Designing a minibinder for a bacterial imine deaminase

How does a small protein grip a largely helical surface where arginine, lysine, glutamine and histidine lie among leucine and tyrosine? Such a site offers both hydrocarbon to cover and polar groups that need a partner once water is pushed aside. The target is the reactive intermediate/imine deaminase of Hymenobacter crusticola, and the binder has 77 residues. All structures and effects on binding here are computed, so they are plausible estimates rather than measurements.

Target sequence: MQVPASTGPYRPVVVAQNLFFFSGQTGQDPQTGRLVTGGVTAETHRILQTLKLRLQANHLTLRDVVNVTIYLTDMTHYVALNEVYRQYFTADFPARTCVAVTALPGQAQVEITLIAARP

Starting binder: GLENFSEEEIQKTLEEIVKMGVTLARYVFTAEEIGRLAINDIREELDADEEEAKILYNIVKKMAKKEGLELPDFDEV

A model of the two together, with the target as the first chain:
Amino acid sequence: MQVPASTGPYRPVVVAQNLFFFSGQTGQDPQTGRLVTGGVTAETHRILQTLKLRLQANHLTLRDVVNVTIYLTDMTHYVALNEVYRQYFTADFPARTCVAVTALPGQAQVEITLIAARP
Amino acid sequence: GLENFSEEEIQKTLEEIVKMGVTLARYVFTAEEIGRLAINDIREELDADEEEAKILYNIVKKMAKKEGLELPDFDEV
């Protein structure tokens, strides 16, 4: 499966020492570039599967993630977001921040960024 | 390699992969995409080489079919 290529002035992943900084990811379908339908639940699955692939491309797993930042356009999506999130992060949870923002690119309802550390 | 995992650990991992695939199939994920994601999960979670991944993926395909999810052949993803 292909991960989305960057089309803006940023890289999908930047490495500094043992830390891997992942650019924020929205629920874009990698083949069409359009936001997936199905609301926050579908968007979050798409995001986390894409970030898993980017981690794997760097020989990392979700267990190597140390920090997660979540942006929602509406905090009422928090419960649905968490229901998906706990399917991916099951133990040794990373640090996390979740905040509401006015808008996200492409009318996304959720965006997630990660920091991972190589052991 | 698979030698670092018990049969129980391997089976549990395959069950979780199938469960996620069935979940993703409810949304806009195609069977081809789910198959590719499953193969990647097998490689990364079980440290499987190409031959091991093919064997385990065929098991995942059989398990997924029992749940109503038809996945493509290993060589097609």
């Amino acid at each position: 499966m292909q991960v989305p290529a960057s089309t803006g002035p940023y890289r999908p992943v930047v490495v500094a020492q043992n830390l891997f900084f992942f650019s924020g990811q929205t629920g874009q379908d990698p083949q069409t570039g359009r936001l997936v339908t199905g609301g926050v639940t579908a968007e979050t699955h798409r995001i986390l599967q894409t970030l898993k692939l980017r981690l794997q491309a760097n020989h990392l797993t979700l267990r190597d993630v140390v920090n997660v930042t979540i942006y929602l356009t509406d905090m009422t999506h928090y419960v649905a977001l968490n229901e998906v999130y706990r399917q991916y992060f099951t133990a040794d949870f990373p640090a996390r921040t979740c905040v509401a923002v006015t808008a996200l690119p492409g009318q996304a309802q959720v965006e997630i960024t990660l920091i991972a550390a190589r052991p | 390699g698979l030698e670092n995992f018990s049969e129980e650990e391997i089976q549990k991992t395959l069950e979780e992969i199938v469960k996620m695939g069935v979940t993703l199939a409810r949304y806009v994920f195609t069977a081809e995409e789910i198959g590719r994601l499953a193969i990647n999960d097998i490689r990364e979670e079980l440290d499987a080489d190409e031959e091991e991944a093919k064997i385990l993926y065929n098991i995942v395909k059989k398990m997924a079919k029992k749940e109503g999810l038809e996945l493509p052949d290993f060589d097609e993803v």

The binder meets the target with its first two helices and the loop between them. Each round makes one replacement in the parent sequence, meaning the best design so far, and is judged against it.

Would changing valine 28 to arginine make the binder better? Probably, yes. In the binder's connecting loop, Val28 rests against the target's Val36, whereas Arg28 makes a hydrogen bond to the target's Thr37. A longer, polar side chain may suit this spot because it can reach a bonding partner. Arg28 joins the parent sequence.

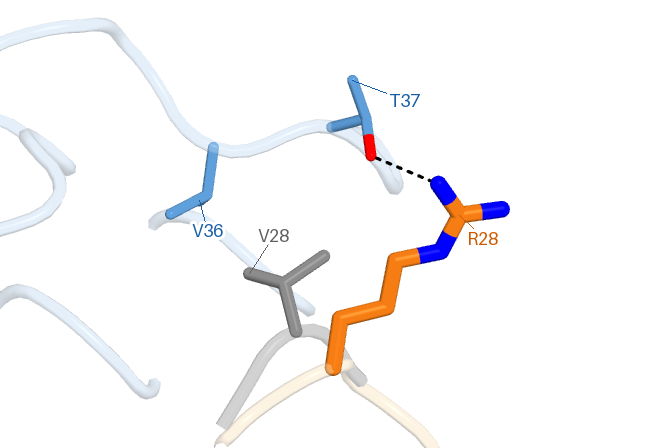
Valine 28 to arginine, with the old side chain in gray, the new one in orange, and the target's Val36 and Thr37 in blue. Here and below, any dashes link polar atoms that lie close in one sampled model; some don't hold up in repeat predictions, and the text doesn't count them.

Is the version with leucine 37 changed to asparagine a better binder than its parent? Yes, it is predicted to be far better. Leu37, on the binder's second helix, lies against the target's Gln49 and Leu53. Asn37 keeps the Gln49 contact and trades Leu53 for a hydrogen bond to the target's Lys52. An amide oxygen is a good acceptor for lysine, which plausibly explains much of the gain. Elsewhere, the binder's Asn40 gains a hydrogen bond to the target's Gln56, and its Glu33 is no longer near the target's similarly charged Asp29. Asn37 is kept.

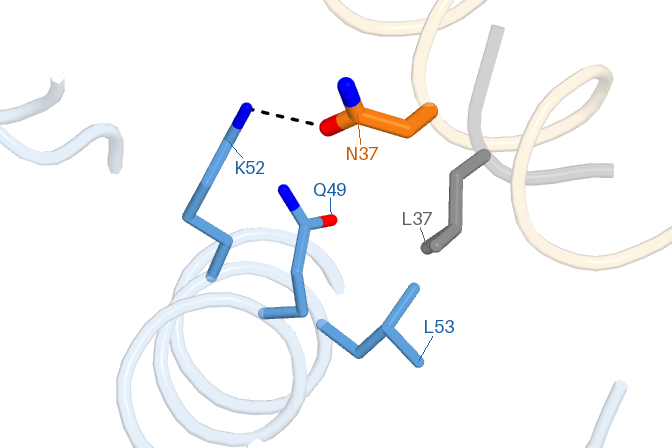
Leucine 37 to asparagine, beside the target's Gln49, Lys52 and Leu53.

Does binding rise after changing aspartate 47 to glycine? No, it stays flat in the prediction. Neither residue has a lasting contact with the target from this binder loop, and the parent sequence keeps Asp47.

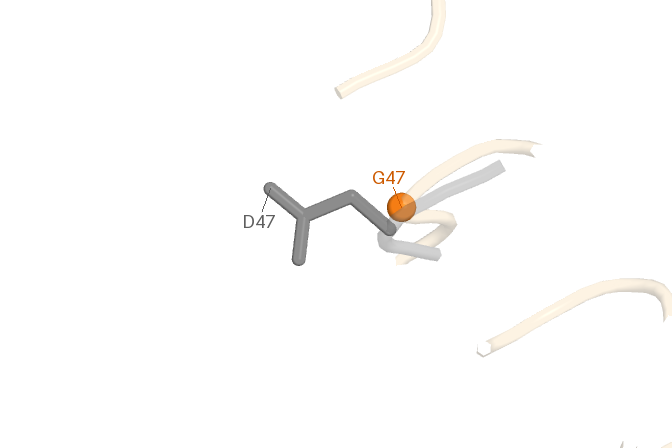
Aspartate 47 to glycine, with no target residue near enough to draw.

Does the asparagine 40 to glutamine variant bind better or worse than its parent? Better; predicted binding improves. On the binder's second helix, Asn40 hydrogen-bonds to the target's Gln56. Gln40 instead bonds to the backbone of the target's Lys52 and lies against both Lys52 and Gln56. The extra methylene seems to give the amide the reach it needs. Gln40 is carried forward.

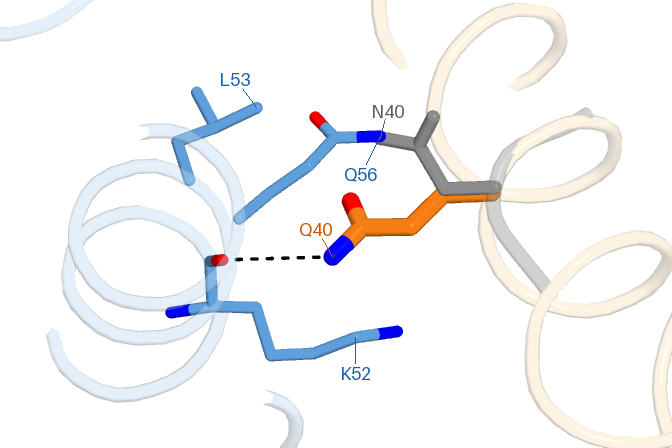
Asparagine 40 to glutamine, with the target's Lys52, Leu53 and Gln56.

Is changing asparagine 37 to leucine likely to harm binding? Yes, the expected loss is large. The binder's leucine regains contact with the target's Leu53 but cannot hydrogen-bond to Lys52. This reversal supports the idea that the polar bond is worth more here than hydrophobic contact. Asn37 stays.

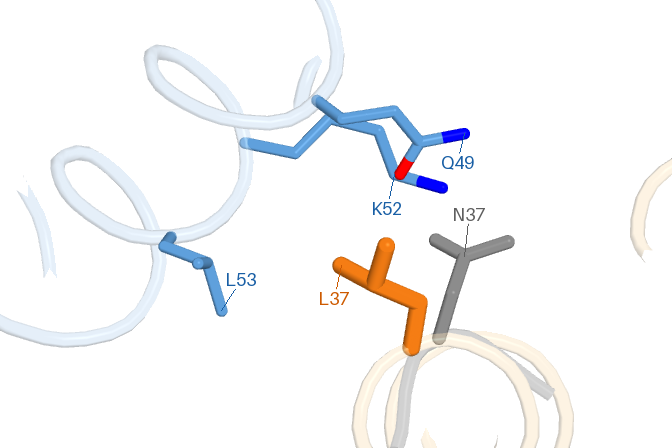
Asparagine 37 to leucine, near the target's Gln49, Lys52 and Leu53.

Would changing methionine 20 to phenylalanine improve the binder? Probably not; it looks far worse in the prediction. Met20, on the binder's first helix, sits against the target's Gln87 and Tyr88. Phe20 touches both and adds the target's His45, but the binder's Thr23 loses its own contact with His45. The rigid ring may crowd a space that flexible methionine fits, so Met20 remains.

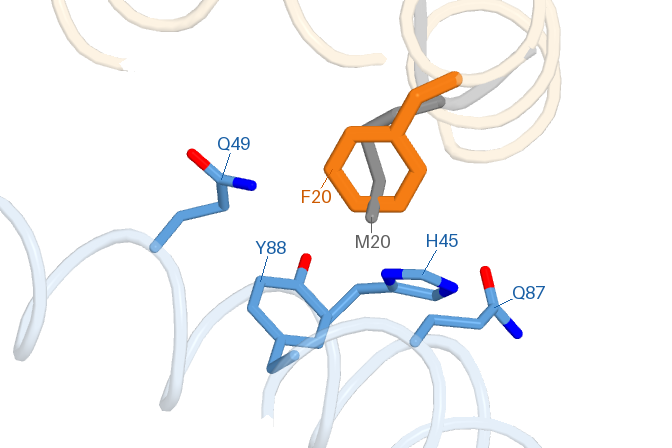
Methionine 20 to phenylalanine, among the target's His45, Gln49, Gln87 and Tyr88.

Is the asparagine 37 to arginine version a better binder than the parent sequence? No, it is modelled as much poorer. The binder's Arg37 hydrogen-bonds to the target's Gln49, including its backbone, and touches Leu53. However, it gives up the bond to Lys52 and brings a positive charge near the target's Arg46, while the binder's Gln40 stops resting against Lys52. Repulsion and lost contacts probably outweigh the new bonds, and the replacement is dropped.

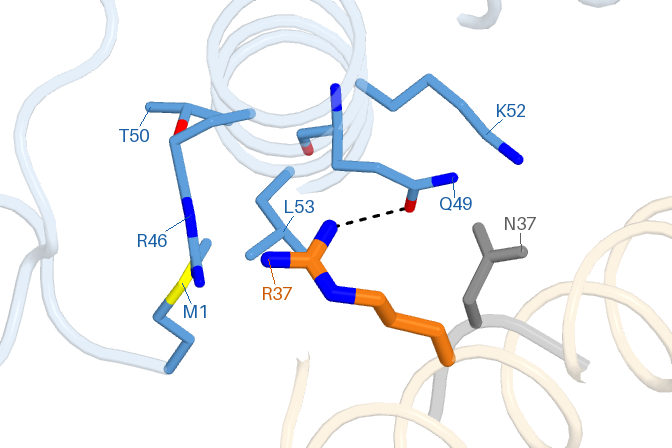
Asparagine 37 to arginine, with target residues including Arg46, Gln49, Lys52 and Leu53.

Does binding rise when isoleucine 39 becomes lysine? No, computed binding falls. Neither side chain holds a contact with the target from this position on the binder's second helix, so the contacts do not explain the result. Ile39 is retained.

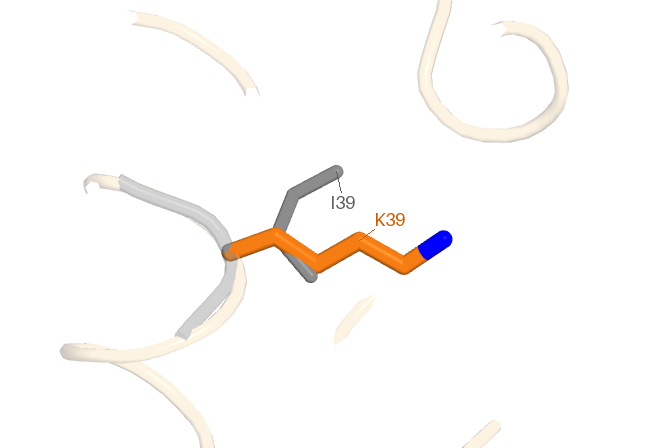
Isoleucine 39 to lysine, with no target residue within drawing distance.

Does the phenylalanine 29 to glutamine variant bind better or worse? Worse; predicted binding drops sharply. From the binder's loop, Phe29 lies across the target's His45, Arg46 and Gln49, whose flat groups and hydrocarbon stems make a good bed for a ring. The glutamine variant cannot be placed reliably on the target, so its contacts are unknown, though losing that broad surface is a likely cause. Phe29 stays.

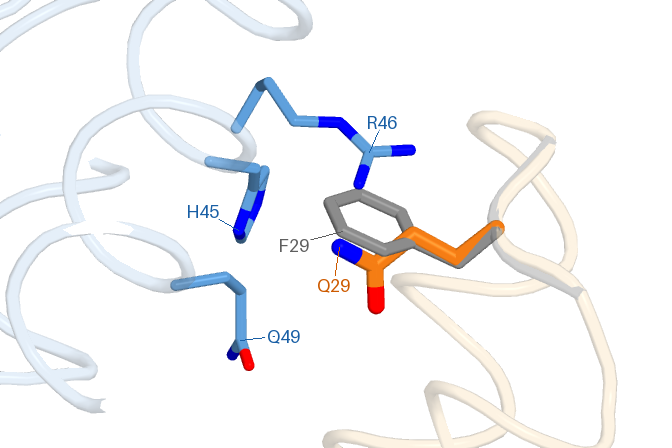
Phenylalanine 29 to glutamine, overlaid on the parent's pose beside the target's His45, Arg46 and Gln49.

Is changing glutamine 40 to glutamate likely to be harmful? Yes, binding is expected to weaken. The binder's Glu40 still touches the target's Gln56 but loses both the packing and the backbone bond at Lys52. A negative charge might look attractive near lysine, but a carboxylate cannot donate a hydrogen bond to a backbone carbonyl, as glutamine presumably does. Gln40 remains.

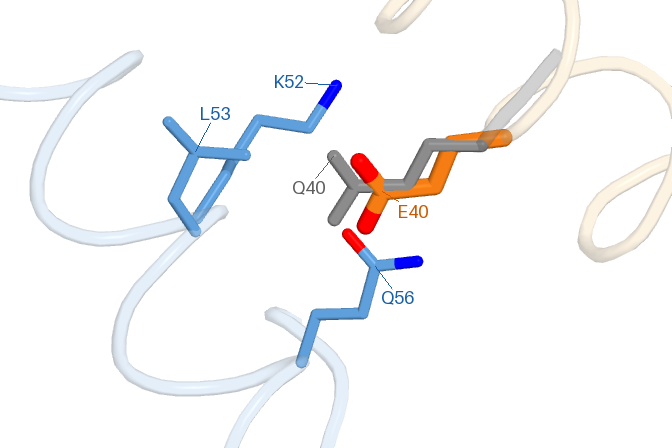
Glutamine 40 to glutamate, beside the target's Lys52, Leu53 and Gln56.

Would changing arginine 36 to threonine make the binder better? Probably not; predicted binding looks unchanged. Arg36, on the binder's second helix, only grazes the target's Leu53, and Thr36 rests against the target's Met1. Neither contact appears to matter much, and the parent sequence stands.

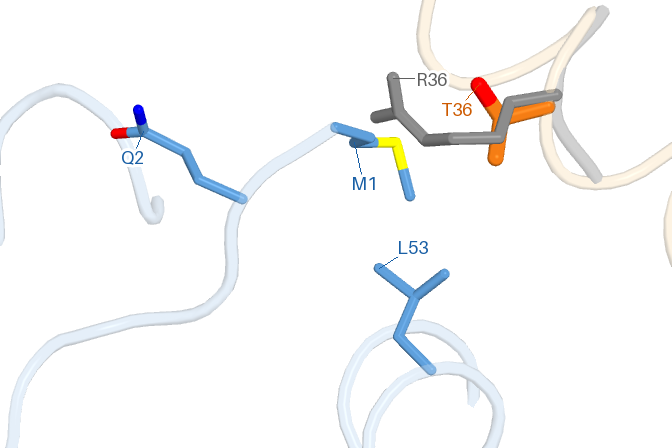
Arginine 36 to threonine, with the target's Met1, Gln2 and Leu53.

Is the aspartate 41 to tyrosine version the better binder? No, it is predicted to be far poorer. Asp41, on the binder's second helix, forms a salt bridge with the target's Lys52. Tyrosine removes the charge and adds bulk. Either could be responsible, and no trustworthy bound arrangement emerges to tell them apart. Asp41 is kept.

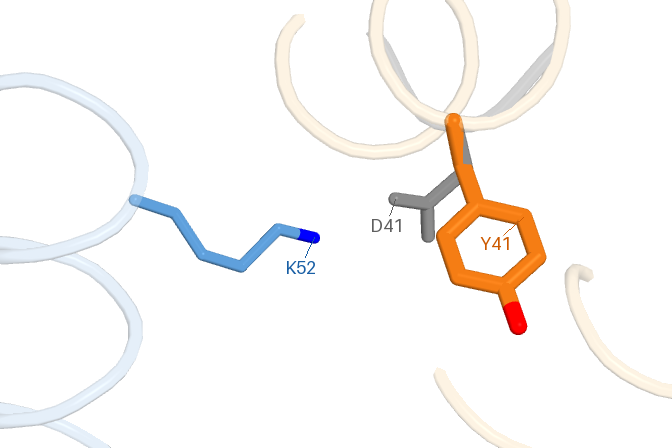
Aspartate 41 to tyrosine, superimposed on the parent's pose near the target's Lys52.

Does binding rise after changing glutamine 40 to histidine? No, it falls in the prediction. Like glutamate, the binder's His40 keeps only the contact with the target's Gln56. Histidine can donate a hydrogen bond, so glutamine's reach and flexibility probably also matter in meeting the Lys52 backbone. Gln40 stays.

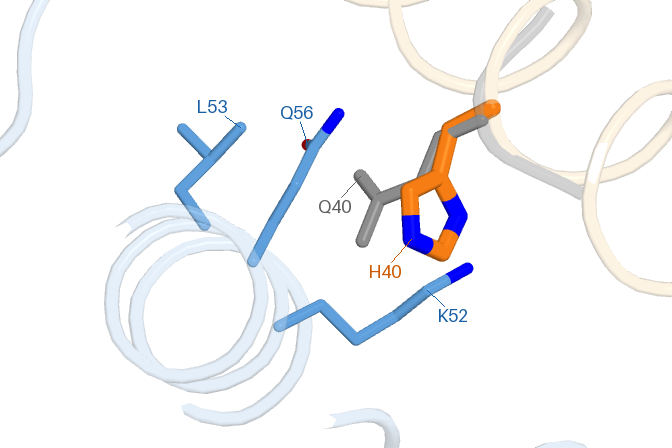
Glutamine 40 to histidine, near the target's Lys52, Leu53 and Gln56.

Does the arginine 36 to lysine variant bind better or worse than its parent? Neither; it is computed to be about the same. The binder exchanges a faint touch on the target's Leu53 for one on Met1. Together with the threonine result, this suggests that the position needs no particular charge. Arg36 remains.

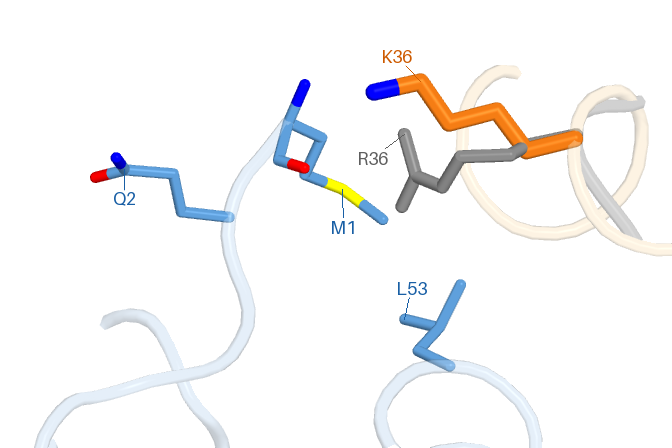
Arginine 36 to lysine, beside the target's Met1, Gln2 and Leu53.

Is changing arginine 28 to glutamate likely to harm binding? No, it is predicted to be neutral. In the current parent, the binder's Arg28 no longer bonds to the target's Thr37 and merely brushes Arg46. Glu28 makes the Thr37 bond, while the binder's Glu33 comes near the target's negative Asp29. These effects may cancel, or the position may simply accept long polar side chains of either charge. Arg28 is retained.

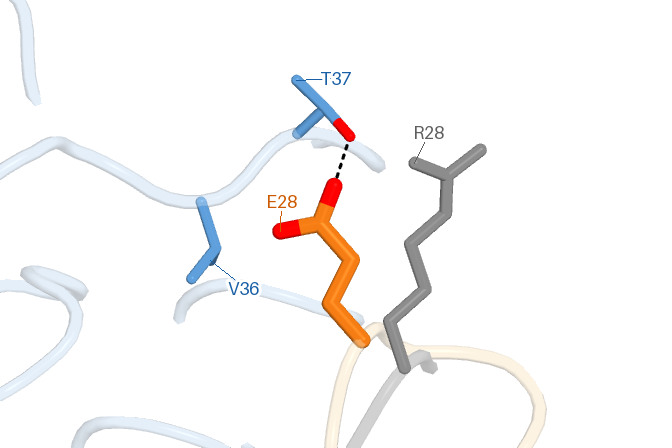
Arginine 28 to glutamate, with the target's Val36 and Thr37.

Would changing phenylalanine 29 to histidine improve the binder? Probably not; modelled binding is far worse. The binder's Phe29 covers the target's His45, Arg46 and Gln49, whereas the histidine variant finds no dependable placement. Since glutamine also fares badly, the site seems to favor a large nonpolar face, which a smaller, polar ring does not supply. Phe29 is kept.

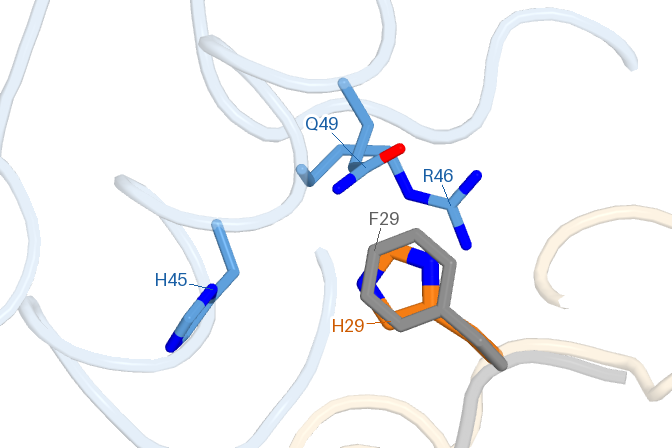
Phenylalanine 29 to histidine, laid over the parent's pose with the target's His45, Arg46 and Gln49.

Is the leucine 24 to tyrosine version a better binder than the parent sequence? No, it is expected to be much poorer. Leu24, on the binder's first helix, nestles against the target's His45 and Gln49. How the tyrosine variant would sit is uncertain, but its longer ring and hydroxyl may not fit the space that leucine fills. Leu24 stays.

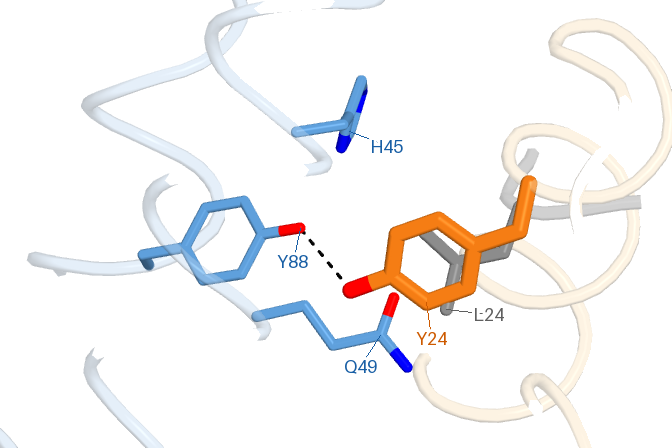
Leucine 24 to tyrosine, overlaid on the parent's pose near the target's His45, Gln49 and Tyr88.

Does binding rise when glutamate 33 becomes glycine? No, it is predicted to fall steeply. Glu33, on the binder's second helix, forms a salt bridge with the target's Arg46, while Gly33 has no stable contact. The lost charge pair is the likely cause, although glycine may also loosen the helix. Glu33 remains.

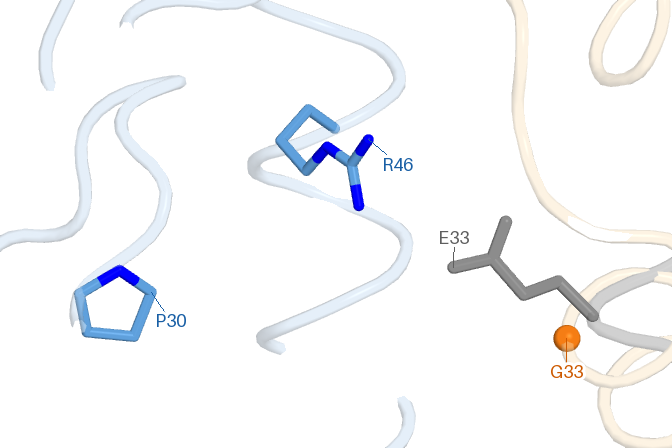
Glutamate 33 to glycine, with the target's Pro30 and Arg46.

The best design overall carries valine 28 to arginine, leucine 37 to asparagine and asparagine 40 to glutamine. It is predicted to bind far better than the starting design, and its interface is modelled with confidence.

Final binder: GLENFSEEEIQKTLEEIVKMGVTLARYRFTAEEIGRNAIQDIREELDADEEEAKILYNIVKKMAKKEGLELPDFDEV

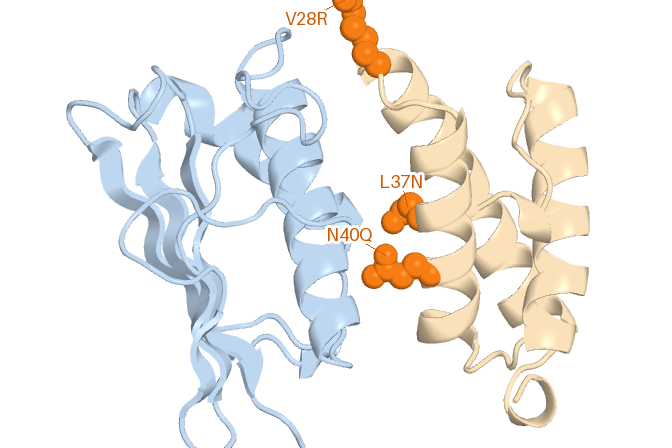
The whole final complex, with the target in pale blue, the binder in pale orange, and side chains that differ from the start as orange spheres.

For this target, the predictions favor a closely fitted hydrophobic patch beside a row of matched polar groups. The patch uses flexible methionine at binder position 20 against the target's Gln87 and Tyr88, with leucine at 24 and phenylalanine at 29 around the target's His45 and Gln49. The binder's Thr23 and Tyr27 also touch His45, though no round tests them.

Along the binder's second helix, the predictions favor acids at 33 and 41 facing the target's Arg46 and Lys52, a short amide at 37 that bonds to Lys52, and a longer amide at 40 that reaches its backbone. The binder's Glu44 touches the target's Thr61 and its Glu45 pairs with Arg63, both untested. Binder position 28 does about equally well with arginine or glutamate, and positions 36 and 47 tolerate the replacements tried.

The predictions argue against aromatic bulk at binder positions 20, 24 and 41, polar substitutes at 29, glycine at 33, leucine or arginine at 37, and glutamate or histidine at 40. They also disfavor lysine at 39, a reminder that a position with no lasting target contact is not always free to change.